# Fitting a small helical binder to a greasy, charge-rimmed face of ketosteroid isomerase

The target is ketosteroid isomerase, a bacterial enzyme that shifts a double bond within steroids. Every structure and binding outcome below is a computed prediction, not a laboratory measurement.

Target sequence: MLELPYLKSLGIDGRAQGPKAIEGFIASLLAKVPDFSFRNVRLLIETPEQVFAEYEVEALVPSTGKIYRQMYAGRLVANNGKILLLREALDTMAAARAFSTAQAI
Starting binder sequence: MRNYIRLALLGYQSALSLDDEFIDEVEKNLSDEFDDKDIKKFIKKIKKLVKKAKKLDKKEAKKLYKKVRKLIIEKFFEN

The predicted pose of the binder on its target:
Amino acid sequence: MLELPYLKSLGIDGRAQGPKAIEGFIASLLAKVPDFSFRNVRLLIETPEQVFAEYEVEALVPSTGKIYRQMYAGRLVANNGKILLLREALDTMAAARAFSTAQAI
Amino acid sequence: MRNYIRLALLGYQSALSLDDEFIDEVEKNLSDEFDDKDIKKFIKKIKKLVKKAKKLDKKEAKKLYKKVRKLIIEKFFEN
């Protein structure tokens, strides 16, 4: 599962179960932010079953002409060579400002 | 465990930002947790597709980058 629960405050269902849904979610994001890439990846906590990391994006959103700047916090759960969950927290104000032409809140 | 987050992020990135150093780091870190032959074969396939895509125009390259993303997600994410 890929899960971004805080996107709900922007009216977005941030849940994708299985490879097809996950690919669809990522494809939709990359269509809006074609230069999307992570940088400054920091592995902060590691257990036998989980990783907690922080990672950053800075990329142009062509439709708004604004720069999307984000710090993600990600919790990953894996077992038997498969990723079961990637759950991400993000700054929803940063997302709203970068992807919207409306006034900032 | 640390390698799984790098795999997830590899599948999450624009392939235009993928470079050989990042892909090599992922391969190196995965060989300790997976069957070495399987991972080497998979990474070789990904590198070949990325190298081919870098020689194409943007429209054709986009098709190959979508294939790369699908391959990574299908290989490592649970159904």
């Amino acid at each position: 599962m890929l899960e971004l629960p805080y996107l709900k405050s922007l009216g977005i269902d941030g849940r994708a179960q299985g490879p097809k849904a996950i690919e669809g979610f990522i494809a939709s994001l990359l269509a809006k932010v074609p230069d999307f890439s992570f940088r400054n990846v920091r592995l902060l906590i590691e257990t036998p079953e989980q990783v907690f990391a922080e990672y950053e994006v800075e990329a142009l959103v062509p439709s708004t002409g604004k720069i999307y700047r984000q710090m993600y916090a990600g919790r990953l759960v894996a077992n038997n060579g498969k990723i079961l969950l990637l759950r991400e927290a993000l700054d929803t104000m940063a997302a709203a400002r970068a992807f919207s032409t409306a006034q900032a809140i | 465990m640390r390698n799984y987050i790098r795999l997830a992020l590899l599948g999450y990135q624009s392939a235009l930002s993928l470079d050989d150093e990042f892909i090599d780091e992922v391969e190196k870190n995965l060989s300790d947790e997976f069957d070495d032959k399987d991972i080497k074969k998979f990474i070789k396939k990904i590198k070949k597709l990325v190298k081919k895509a870098k020689k194409l125009d943007k429209k054709e390259a986009k098709k190959l980058y979508k294939k790369v993303r699908k391959l990574i997600i299908e290989k490592f994410f649970e159904n």

The site poses a mixed problem. Target Ile26, Leu29, Phe36, Phe38, Val41, Val51, Tyr55, Leu76 and Leu86 offer oily surface, while Glu23, Glu46, Glu49, Lys82 and Glu88 bring charge. A binder must cover the first without stranding the second. The starting binder uses helix 1, helix 4 and the tail after it, whose backbone pairs with target Ile83. Each trial changes the parent sequence, meaning the best design so far.

## Trial 1: R2Y/I5L/G11A/F77L

Binder Arg2 forms a salt bridge with target Glu46, Ile5 sits on Leu43, Val51 and Leu76, Gly11 grazes Ile26, and Phe77 covers Ile22 and Ile83. Relative to the parent sequence, R2Y/I5L/G11A/F77L is predicted to bind worse, so the parent stays. The model settles on no reliable placement, so new contacts cannot be read. Losing the positive charge opposite Glu46 may contribute.

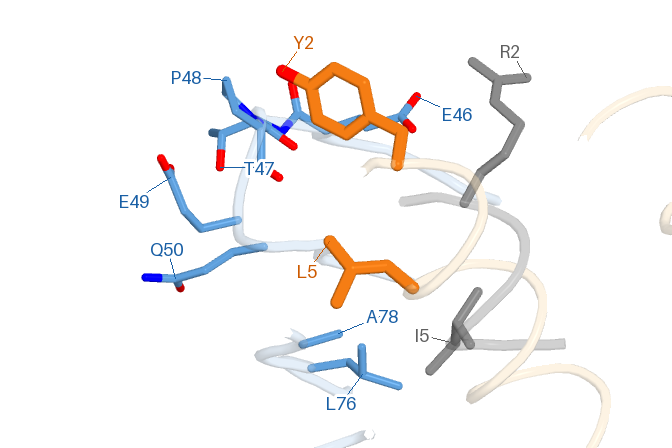
Close-up of R2Y and I5L, with the variant laid onto the earlier pose, near target Glu46, Gln50 and Leu76; old side chains are gray, new ones orange and target residues blue. Each close-up shows one of several predicted models, with close polar atoms joined by dashes; the description keeps to bonds found in a majority of the models.

## Trial 2: Q13F/K66H/I73L/F76E

Binder Gln13 touches target Ser37, Lys66 brushes Glu23, Ile73 covers Pro19, Ile22 and Glu23, and Phe76 pairs with Ile83 through its backbone. The model suggests that Q13F/K66H/I73L/F76E leaves affinity about where it was; none is carried forward. Phe13 now reaches Phe38, Val41 and Tyr55, His66 hydrogen-bonds Glu23, Leu73 adds Ile26, and the backbone pairing at 76 survives. Elsewhere, binder Tyr12 loses Phe38 and its hydrogen bond to Glu88, which may offset the gains.

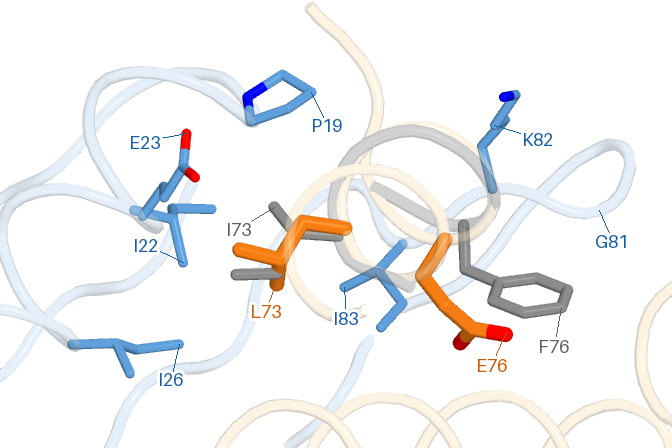
Close-up of I73L and F76E near target Pro19, Ile22, Ile26 and Ile83.

## Trial 3: K70V/E74S/F76L/E78R

Binder Lys70 lies against target Glu23, and Glu74 grazes Pro19 and Lys82. Phe76 and Glu78 both pair with Ile83 through their backbones, and Glu78 also touches Leu84. Consider K70V/E74S/F76L/E78R, which is predicted to worsen binding by a large margin; the parent stays. The new interface is unresolved. One plausible factor is that valine removes the positive charge facing Glu23.

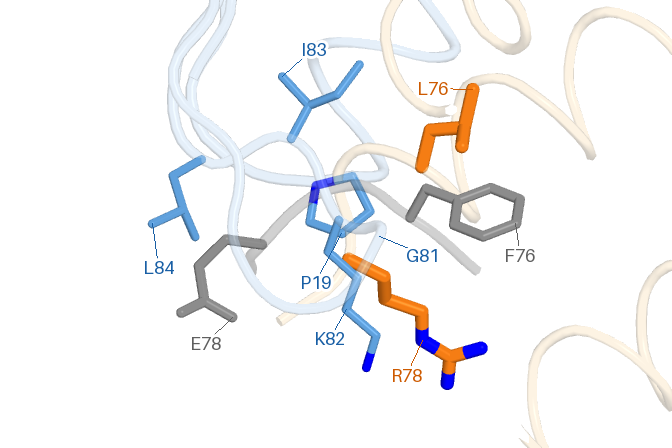
Close-up of F76L and E78R near target Lys82, Ile83 and Leu84.

## Trial 4: I5V/Y12H/Q13M/L16V

Binder Ile5 covers target Leu43, Val51 and Leu76. Tyr12 spans Ile26, Leu29, Phe36, Phe38 and Leu86 and hydrogen-bonds Glu88, Gln13 touches Ser37, and Leu16 grazes Pro34 and Asp35. The I5V/Y12H/Q13M/L16V variant is predicted to bring no clear gain or loss, and it is dropped. Val5 shifts toward Glu49 and Gln50, and His12 keeps only Leu86. Met13 gains Phe38, Val41 and Tyr55, while Val16 gains Ile26, Phe36 and Phe38. Oily contact gained at 13 and 16 may compensate for what the smaller ring at 12 gives up.

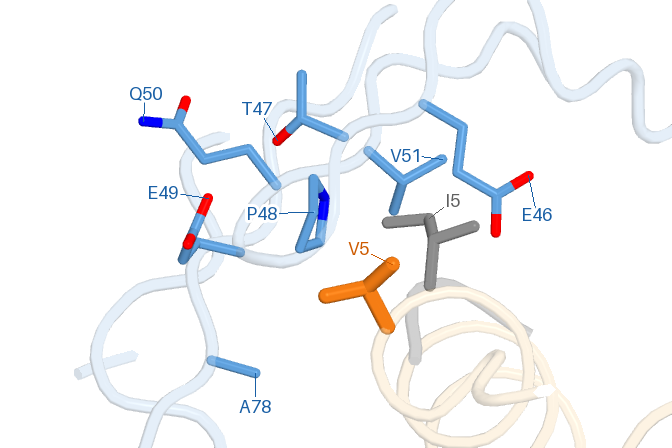
Close-up of I5V, with the old binder laid onto the new pose, near target Glu49, Gln50 and Val51.

## Trial 5: Y4I/F76P/F77M/N79D

Binder Tyr4 covers target Leu76, Ala78 and Ile83, and its side chain hydrogen-bonds the backbone of Gly81. Phe76 pairs with Ile83 by backbone, Phe77 covers Ile22 and Ile83, and the backbone of Asn79 bonds to Gln17. With Y4I/F76P/F77M/N79D, the binder is expected to bind far less tightly, so the parent stays. No dependable contacts emerge. Proline lacks a backbone N–H, which may disturb the pairing at 76.

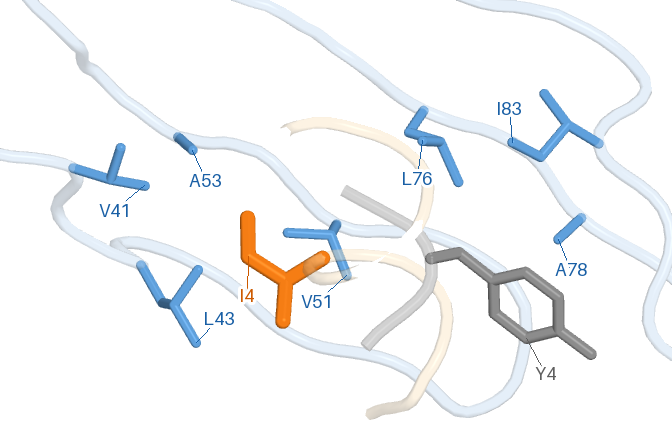
Close-up of Y4I near target Leu76, Ala78 and Ile83.

## Trial 6: L7V/K66R/K70D/F76Q

Binder Leu7 has no lasting target contact, Lys66 brushes target Glu23, Lys70 rests on Glu23, and Phe76 pairs with Ile83 by backbone. Relative to the parent sequence, L7V/K66R/K70D/F76Q is predicted to bind far worse and is set aside. Its interface is again unresolved. Asp70 would place negative charge near Glu23, so repulsion is a reasonable suspicion.

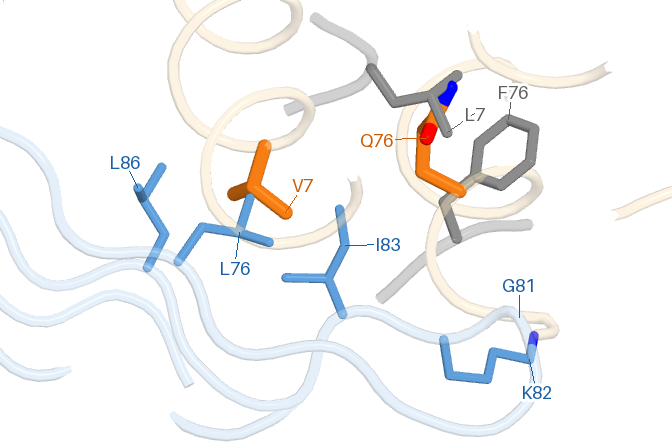
Close-up of L7V and F76Q, with the variant laid onto the earlier pose, near target Leu76, Ile83 and Leu86.

## Trial 7: Y4F/Q13H/L16Y/E78A

Binder Tyr4 covers target Leu76, Ala78 and Ile83 and hydrogen-bonds the backbone of Gly81. Gln13 touches Ser37, Leu16 grazes Pro34 and Asp35, and Glu78 pairs with Ile83 by backbone while touching Leu84. The model suggests that Y4F/Q13H/L16Y/E78A leaves affinity far higher than before, and all four substitutions join the parent sequence. Phe4 loses the hydrogen bond but stays on Ala78 and Gly81. His13 reaches Phe38, Val41 and Tyr55, Tyr16 covers Ile26, Leu29, Phe36 and Phe38, and Ala78 keeps its predecessor's contacts. The broad aromatic ring at 16 may help by covering oily surface, though no variant isolates it.

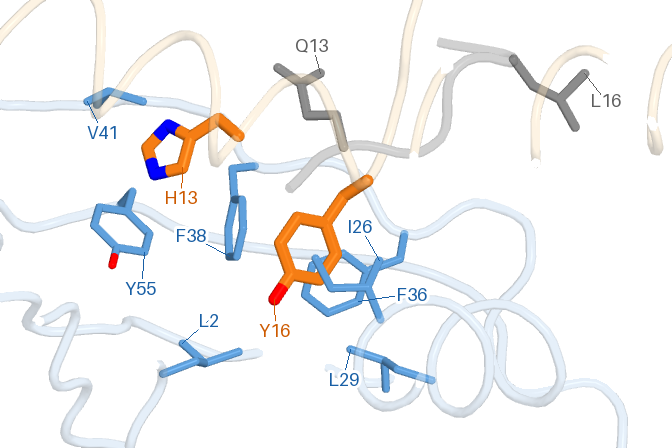
Close-up of Q13H and L16Y, with the old binder laid onto the new pose, near target Ile26, Phe36, Phe38 and Tyr55.

## Trial 8: R2K/I5P/S31K/I39L

In the new parent, binder Ile5 covers target Glu46, Glu49, Gln50, Val51, Leu76 and Ala78; Arg2, Ser31 and Ile39 make no steady contact. Consider R2K/I5P/S31K/I39L, which is predicted to improve binding; all four are carried forward. Pro5 lies on Pro48, Glu49, Gln50 and Val51, and Lys2 grazes Thr47 and Pro48. Positions 31 and 39 still touch nothing, while binder Leu9 gains Val51 and Tyr55. Rigid proline may steady the start of helix 1, but the contacts do not settle the matter.

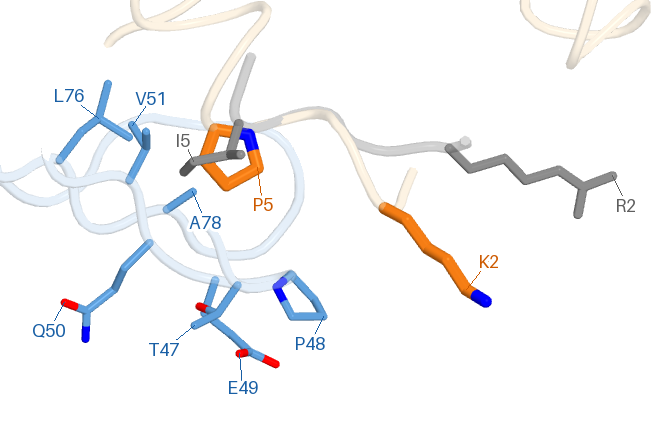
Close-up of R2K and I5P near target Thr47, Pro48, Glu49 and Val51.

## Trial 9: Y16L/K70I/F77L/N79L

Binder Tyr16 covers target Ile26, Leu29, Phe36 and Phe38, and Lys70 rests on Glu23. Phe77 covers Ile22, Ile83 and Leu86, and the backbone of Asn79 bonds to Gln17. The Y16L/K70I/F77L/N79L variant is predicted to bind far worse and is dropped. Leu16 loses Leu29, Ile70 only grazes Glu23, Leu77 loses Leu86, and Leu79 trades Gln17 for Lys82 and Ile83. Replacing two aromatic rings with smaller side chains may thin the oily packing.

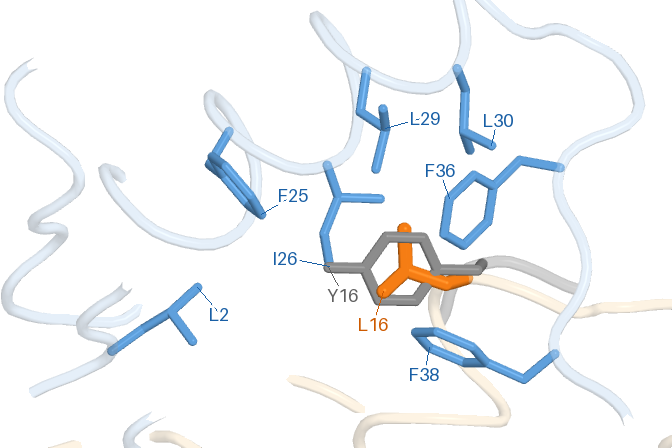
Close-up of Y16L near target Ile26, Leu29, Phe36 and Phe38.

## Trial 10: K2R/A8V/Y16R/R69K

Binder Lys2 grazes target Thr47 and Pro48, Ala8 touches Leu76 and Ile83, Tyr16 covers Ile26, Leu29, Phe36 and Phe38, and Arg69 lies on Ile26 and Leu30. With K2R/A8V/Y16R/R69K, the binder is expected to bind far less tightly; the parent stays. Arg16 gains a salt bridge with Glu88 but leaves Ile26 and Leu29, and Lys69 only grazes Leu30. Arg2 still brushes Thr47, and Val8 keeps its predecessor's contacts. A charged side chain probably suits the oily patch under position 16 poorly, even with Glu88 nearby.

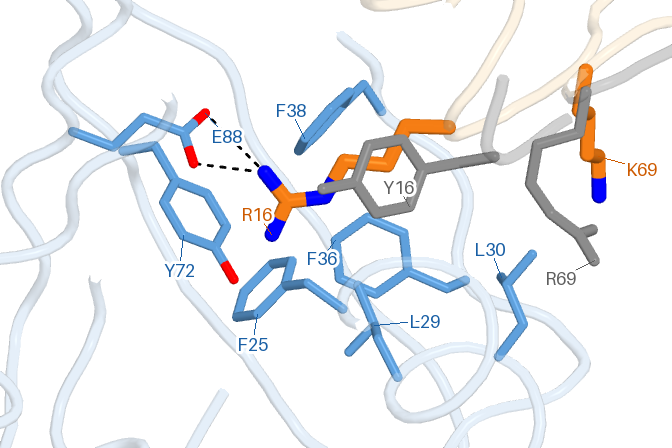
Close-up of Y16R and R69K near target Leu30, Phe36, Phe38 and Glu88.

## Trial 11: D19T/K40E/A61G/N79D

Binder Asp19, Lys40 and Ala61 have no steady target contact; the backbone of Asn79 bonds to target Gln17. Relative to the parent sequence, D19T/K40E/A61G/N79D is predicted to bind more tightly, and all four are carried forward. Thr19 now grazes Phe38, positions 40 and 61 remain clear of the target, and Asp79 keeps the bond to Gln17. Binder Leu9 gains Leu86 and Tyr16 gains Leu30. These modest shifts do not clearly explain the improvement.

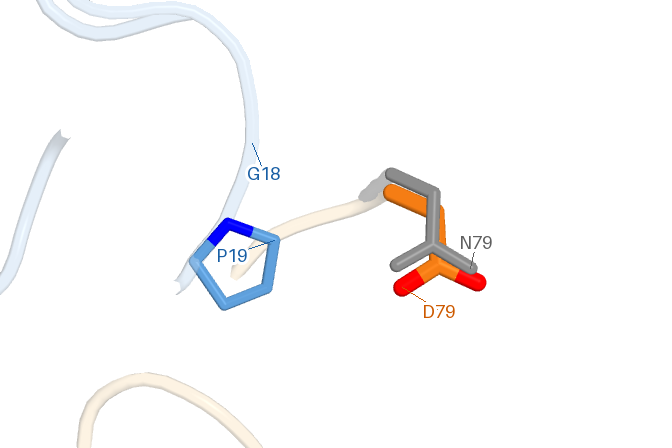
Close-up of N79D near target Gly18 and Pro19.

## Trial 12: P5I/H13Q/Y16I/A78E

Binder Pro5 covers target Pro48, Glu49, Gln50 and Val51, His13 touches Phe38, Val41 and Tyr55, Tyr16 covers Ile26, Leu30, Phe36 and Phe38, and Ala78 pairs with Ile83 by backbone. The model suggests that P5I/H13Q/Y16I/A78E leaves affinity far lower than before; the parent stays. Ile5 swaps Pro48 for Ala78, Gln13 keeps only Phe38, Ile16 loses Leu30, and Glu78 adds Leu84. Binder Leu9 also loses Val51, Tyr55 and Leu86. Weaker packing around helix 1 is the likeliest reading.

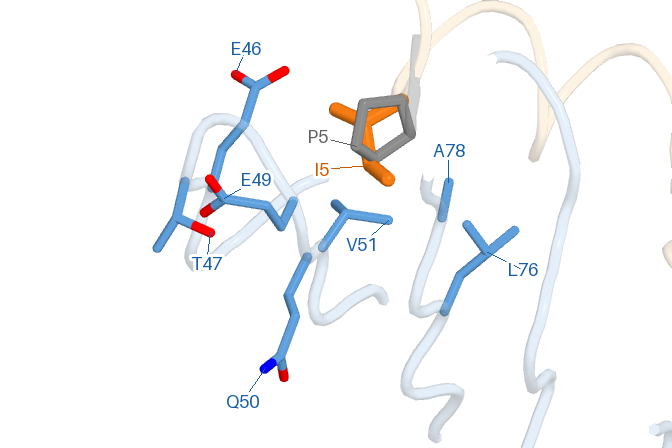
Close-up of P5I near target Glu49, Gln50, Val51 and Ala78.

## Trial 13: F4L/R69F/I73R/A78L

Binder Phe4 covers target Ala78, Gly81 and Lys82, Arg69 lies on Ile26 and Ala27, Ile73 sits against Pro19, Ile22 and Ile26, and Ala78 pairs with Ile83 by backbone. Consider F4L/R69F/I73R/A78L, which is predicted to worsen binding greatly; it is discarded. None of the new residues holds a steady target contact. Charged Arg73 may be a poor match for the oily spot that isoleucine occupied.

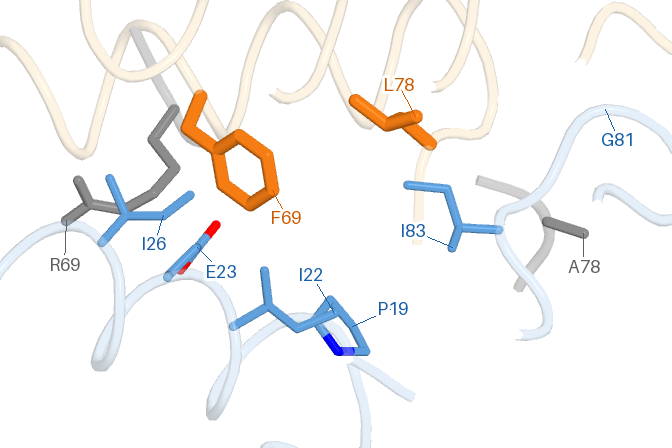
Close-up of R69F and A78L, with the old binder laid onto the new pose, near target Ile22, Glu23, Ile26 and Ile83.

## Trial 14: L9I/K70R/I73H/A78Y

Binder Leu9 covers target Val51, Tyr55, Leu76 and Leu86, Lys70 rests on Glu23, Ile73 covers Pro19, Ile22 and Ile26, and Ala78 pairs with Ile83 by backbone. The L9I/K70R/I73H/A78Y variant is predicted to bind far worse and is dropped. Ile9 loses Tyr55 and Leu86, Arg70 adds Lys20, and His73 adds Glu23. Tyr78 gains hydrogen bonds to target Asn79 and touches Lys82, Ile83 and Leu84, but loses the backbone pairing. That loss may outweigh the new side-chain contacts.

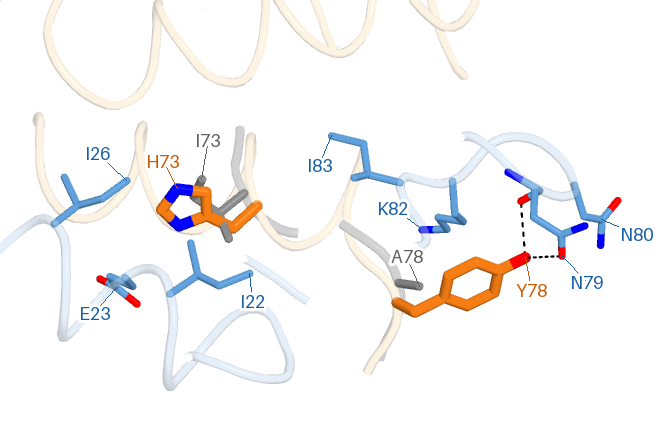
Close-up of I73H and A78Y near target Glu23, Asn79, Lys82 and Ile83.

## Trial 15: Y12F/Y16L/R69I/F77R

Binder Tyr12 covers target Leu2, Phe38 and Leu86 and hydrogen-bonds Glu88. Tyr16 covers Ile26, Leu30, Phe36 and Phe38, Arg69 lies on Ile26 and Ala27, and Phe77 covers Ile22, Ile83 and Leu86. With Y12F/Y16L/R69I/F77R, the binder is expected to bind far less tightly; the parent stays. No trustworthy new contacts can be read. Arg77 would bring charge to an oily spot, a plausible part of the cost.

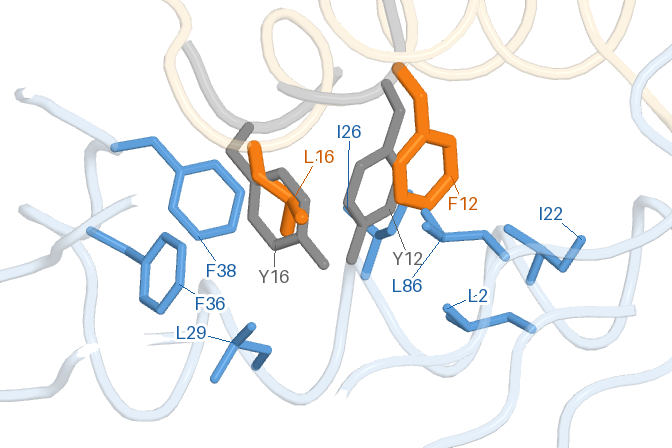
Close-up of Y12F and Y16L near target Leu2, Ile26, Phe38 and Leu86.

## Trial 16: P5V/H13F/Y16W/E74D

Binder Pro5 covers target Pro48, Glu49, Gln50 and Val51, His13 touches Phe38, Val41 and Tyr55, Tyr16 covers Ile26, Leu30, Phe36 and Phe38, and the backbone of Glu74 bonds to Lys82. Relative to the parent sequence, P5V/H13F/Y16W/E74D is predicted to bind far worse and is set aside. Val5 trades Pro48 for Leu76, Phe13 and Asp74 keep the old contacts, and Trp16 adds Phe25 and Leu29. Yet binder Leu9 loses Tyr55 and Leu86. Bulky tryptophan may crowd its surroundings, but the contacts alone do not explain so large a drop.

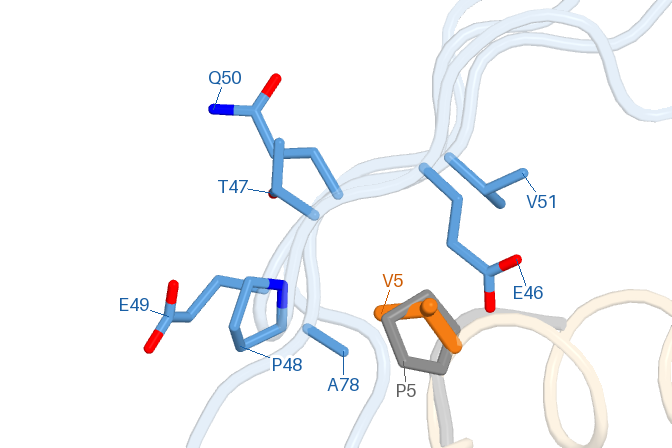
Close-up of P5V near target Pro48, Glu49, Gln50 and Val51.

## Trial 17: Y12V/Y16M/R69K/K70N

Binder Tyr12 covers target Leu2, Phe38 and Leu86 and hydrogen-bonds Glu88. Tyr16 covers Ile26, Leu30, Phe36 and Phe38, Arg69 lies on Ile26 and Ala27, and Lys70 rests on Glu23. The model suggests that Y12V/Y16M/R69K/K70N leaves affinity far lower than before; the parent stays. Val12 merely grazes Ile83 and Leu86, Met16 loses Leu30, Lys69 brushes Leu30, and Asn70 still touches Glu23. Small, nonpolar valine cannot replace tyrosine's ring or its hydrogen bond, which may account for part of the loss.

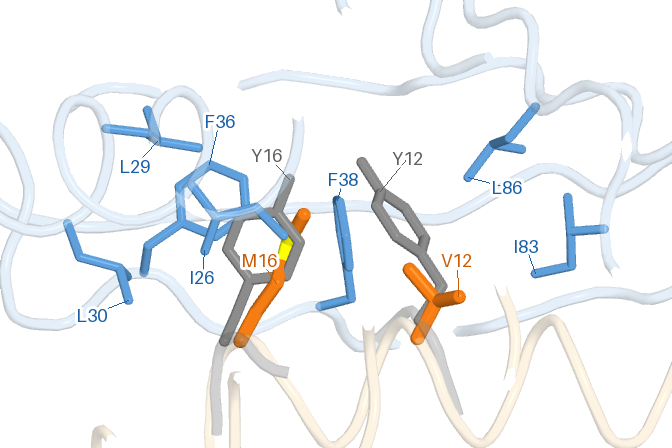
Close-up of Y12V and Y16M near target Ile26, Phe36, Phe38 and Leu86.

## Trial 18: F4W/H13M/Y16D/A78N

Binder Phe4 covers target Ala78, Gly81 and Lys82, His13 touches Phe38, Val41 and Tyr55, Tyr16 covers Ile26, Leu30, Phe36 and Phe38, and Ala78 pairs with Ile83 by backbone. Consider F4W/H13M/Y16D/A78N, which is predicted to worsen binding greatly; none is kept. Trp4 holds only Gly81, Met13 keeps its predecessor's contacts, Asp16 just grazes Phe36 and Ser37, and Asn78 keeps the pairing and adds Leu84. Small, negatively charged aspartate is probably a poor cover for the oily patch.

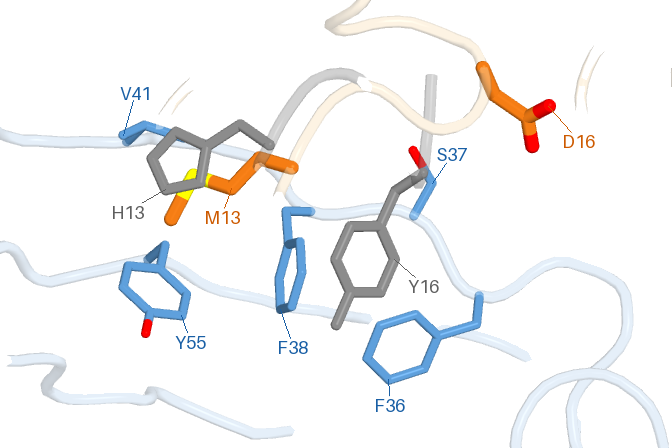
Close-up of H13M and Y16D, with the old binder laid onto the new pose, near target Phe36, Phe38, Val41 and Tyr55.

## The best design and what this target wants

The best design is the parent left by Trial 11, predicted to bind far better than the starting sequence. It combines Y4F/Q13H/L16Y/E78A, R2K/I5P/S31K/I39L and D19T/K40E/A61G/N79D.

Final binder sequence: MKNFPRLALLGYHSAYSLTDEFIDEVEKNLKDEFDDKDLEKFIKKIKKLVKKAKKLDKKEGKKLYKKVRKLIIEKFFAD

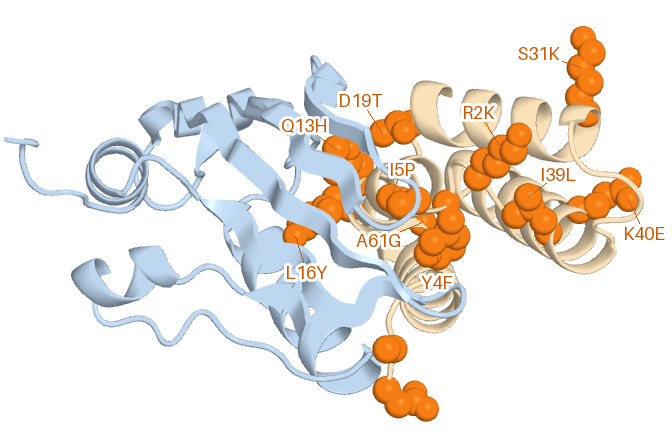
The whole final complex, with the target pale blue, the binder pale orange and side chains that differ from the start shown as orange spheres.

The predictions favor an oily, partly aromatic helix 1. Tyrosine at 16 has the most consistent support: once it is in place, every trial that replaces it is predicted to fare far worse, whether with leucine, isoleucine, methionine, tryptophan, arginine or aspartate. Each came with other substitutions, so the cost of any one is unknown. Leucine at 9 and tyrosine at 12 cover neighboring oily surface, and Tyr12 also hydrogen-bonds Glu88. Phenylalanine at 4, proline at 5 and histidine at 13 belong to the best design, but their separate contributions are unproven. At 13, phenylalanine and methionine can reach the same target residues without a predicted gain, so contacts alone are a weak guide.

On helix 4, the best design keeps arginine at 69, lysine at 70 beside Glu23, and isoleucine at 73 against Pro19, Ile22 and Ile26. Leucine at 73 appears in a variant predicted to be neutral, whereas arginine and histidine appear only in variants predicted to be much weaker. In the tail, the predictions favor phenylalanine at 77, alanine at 78 with its backbone pairing to Ile83, and the backbone bond from 79 to Gln17.

What to avoid, on this evidence, is charge on the oily patches, negative charge beside Glu23, and changes that break the tail's backbone pairing. Since substitutions were always tested in groups, these are leanings to test one at a time, not rules.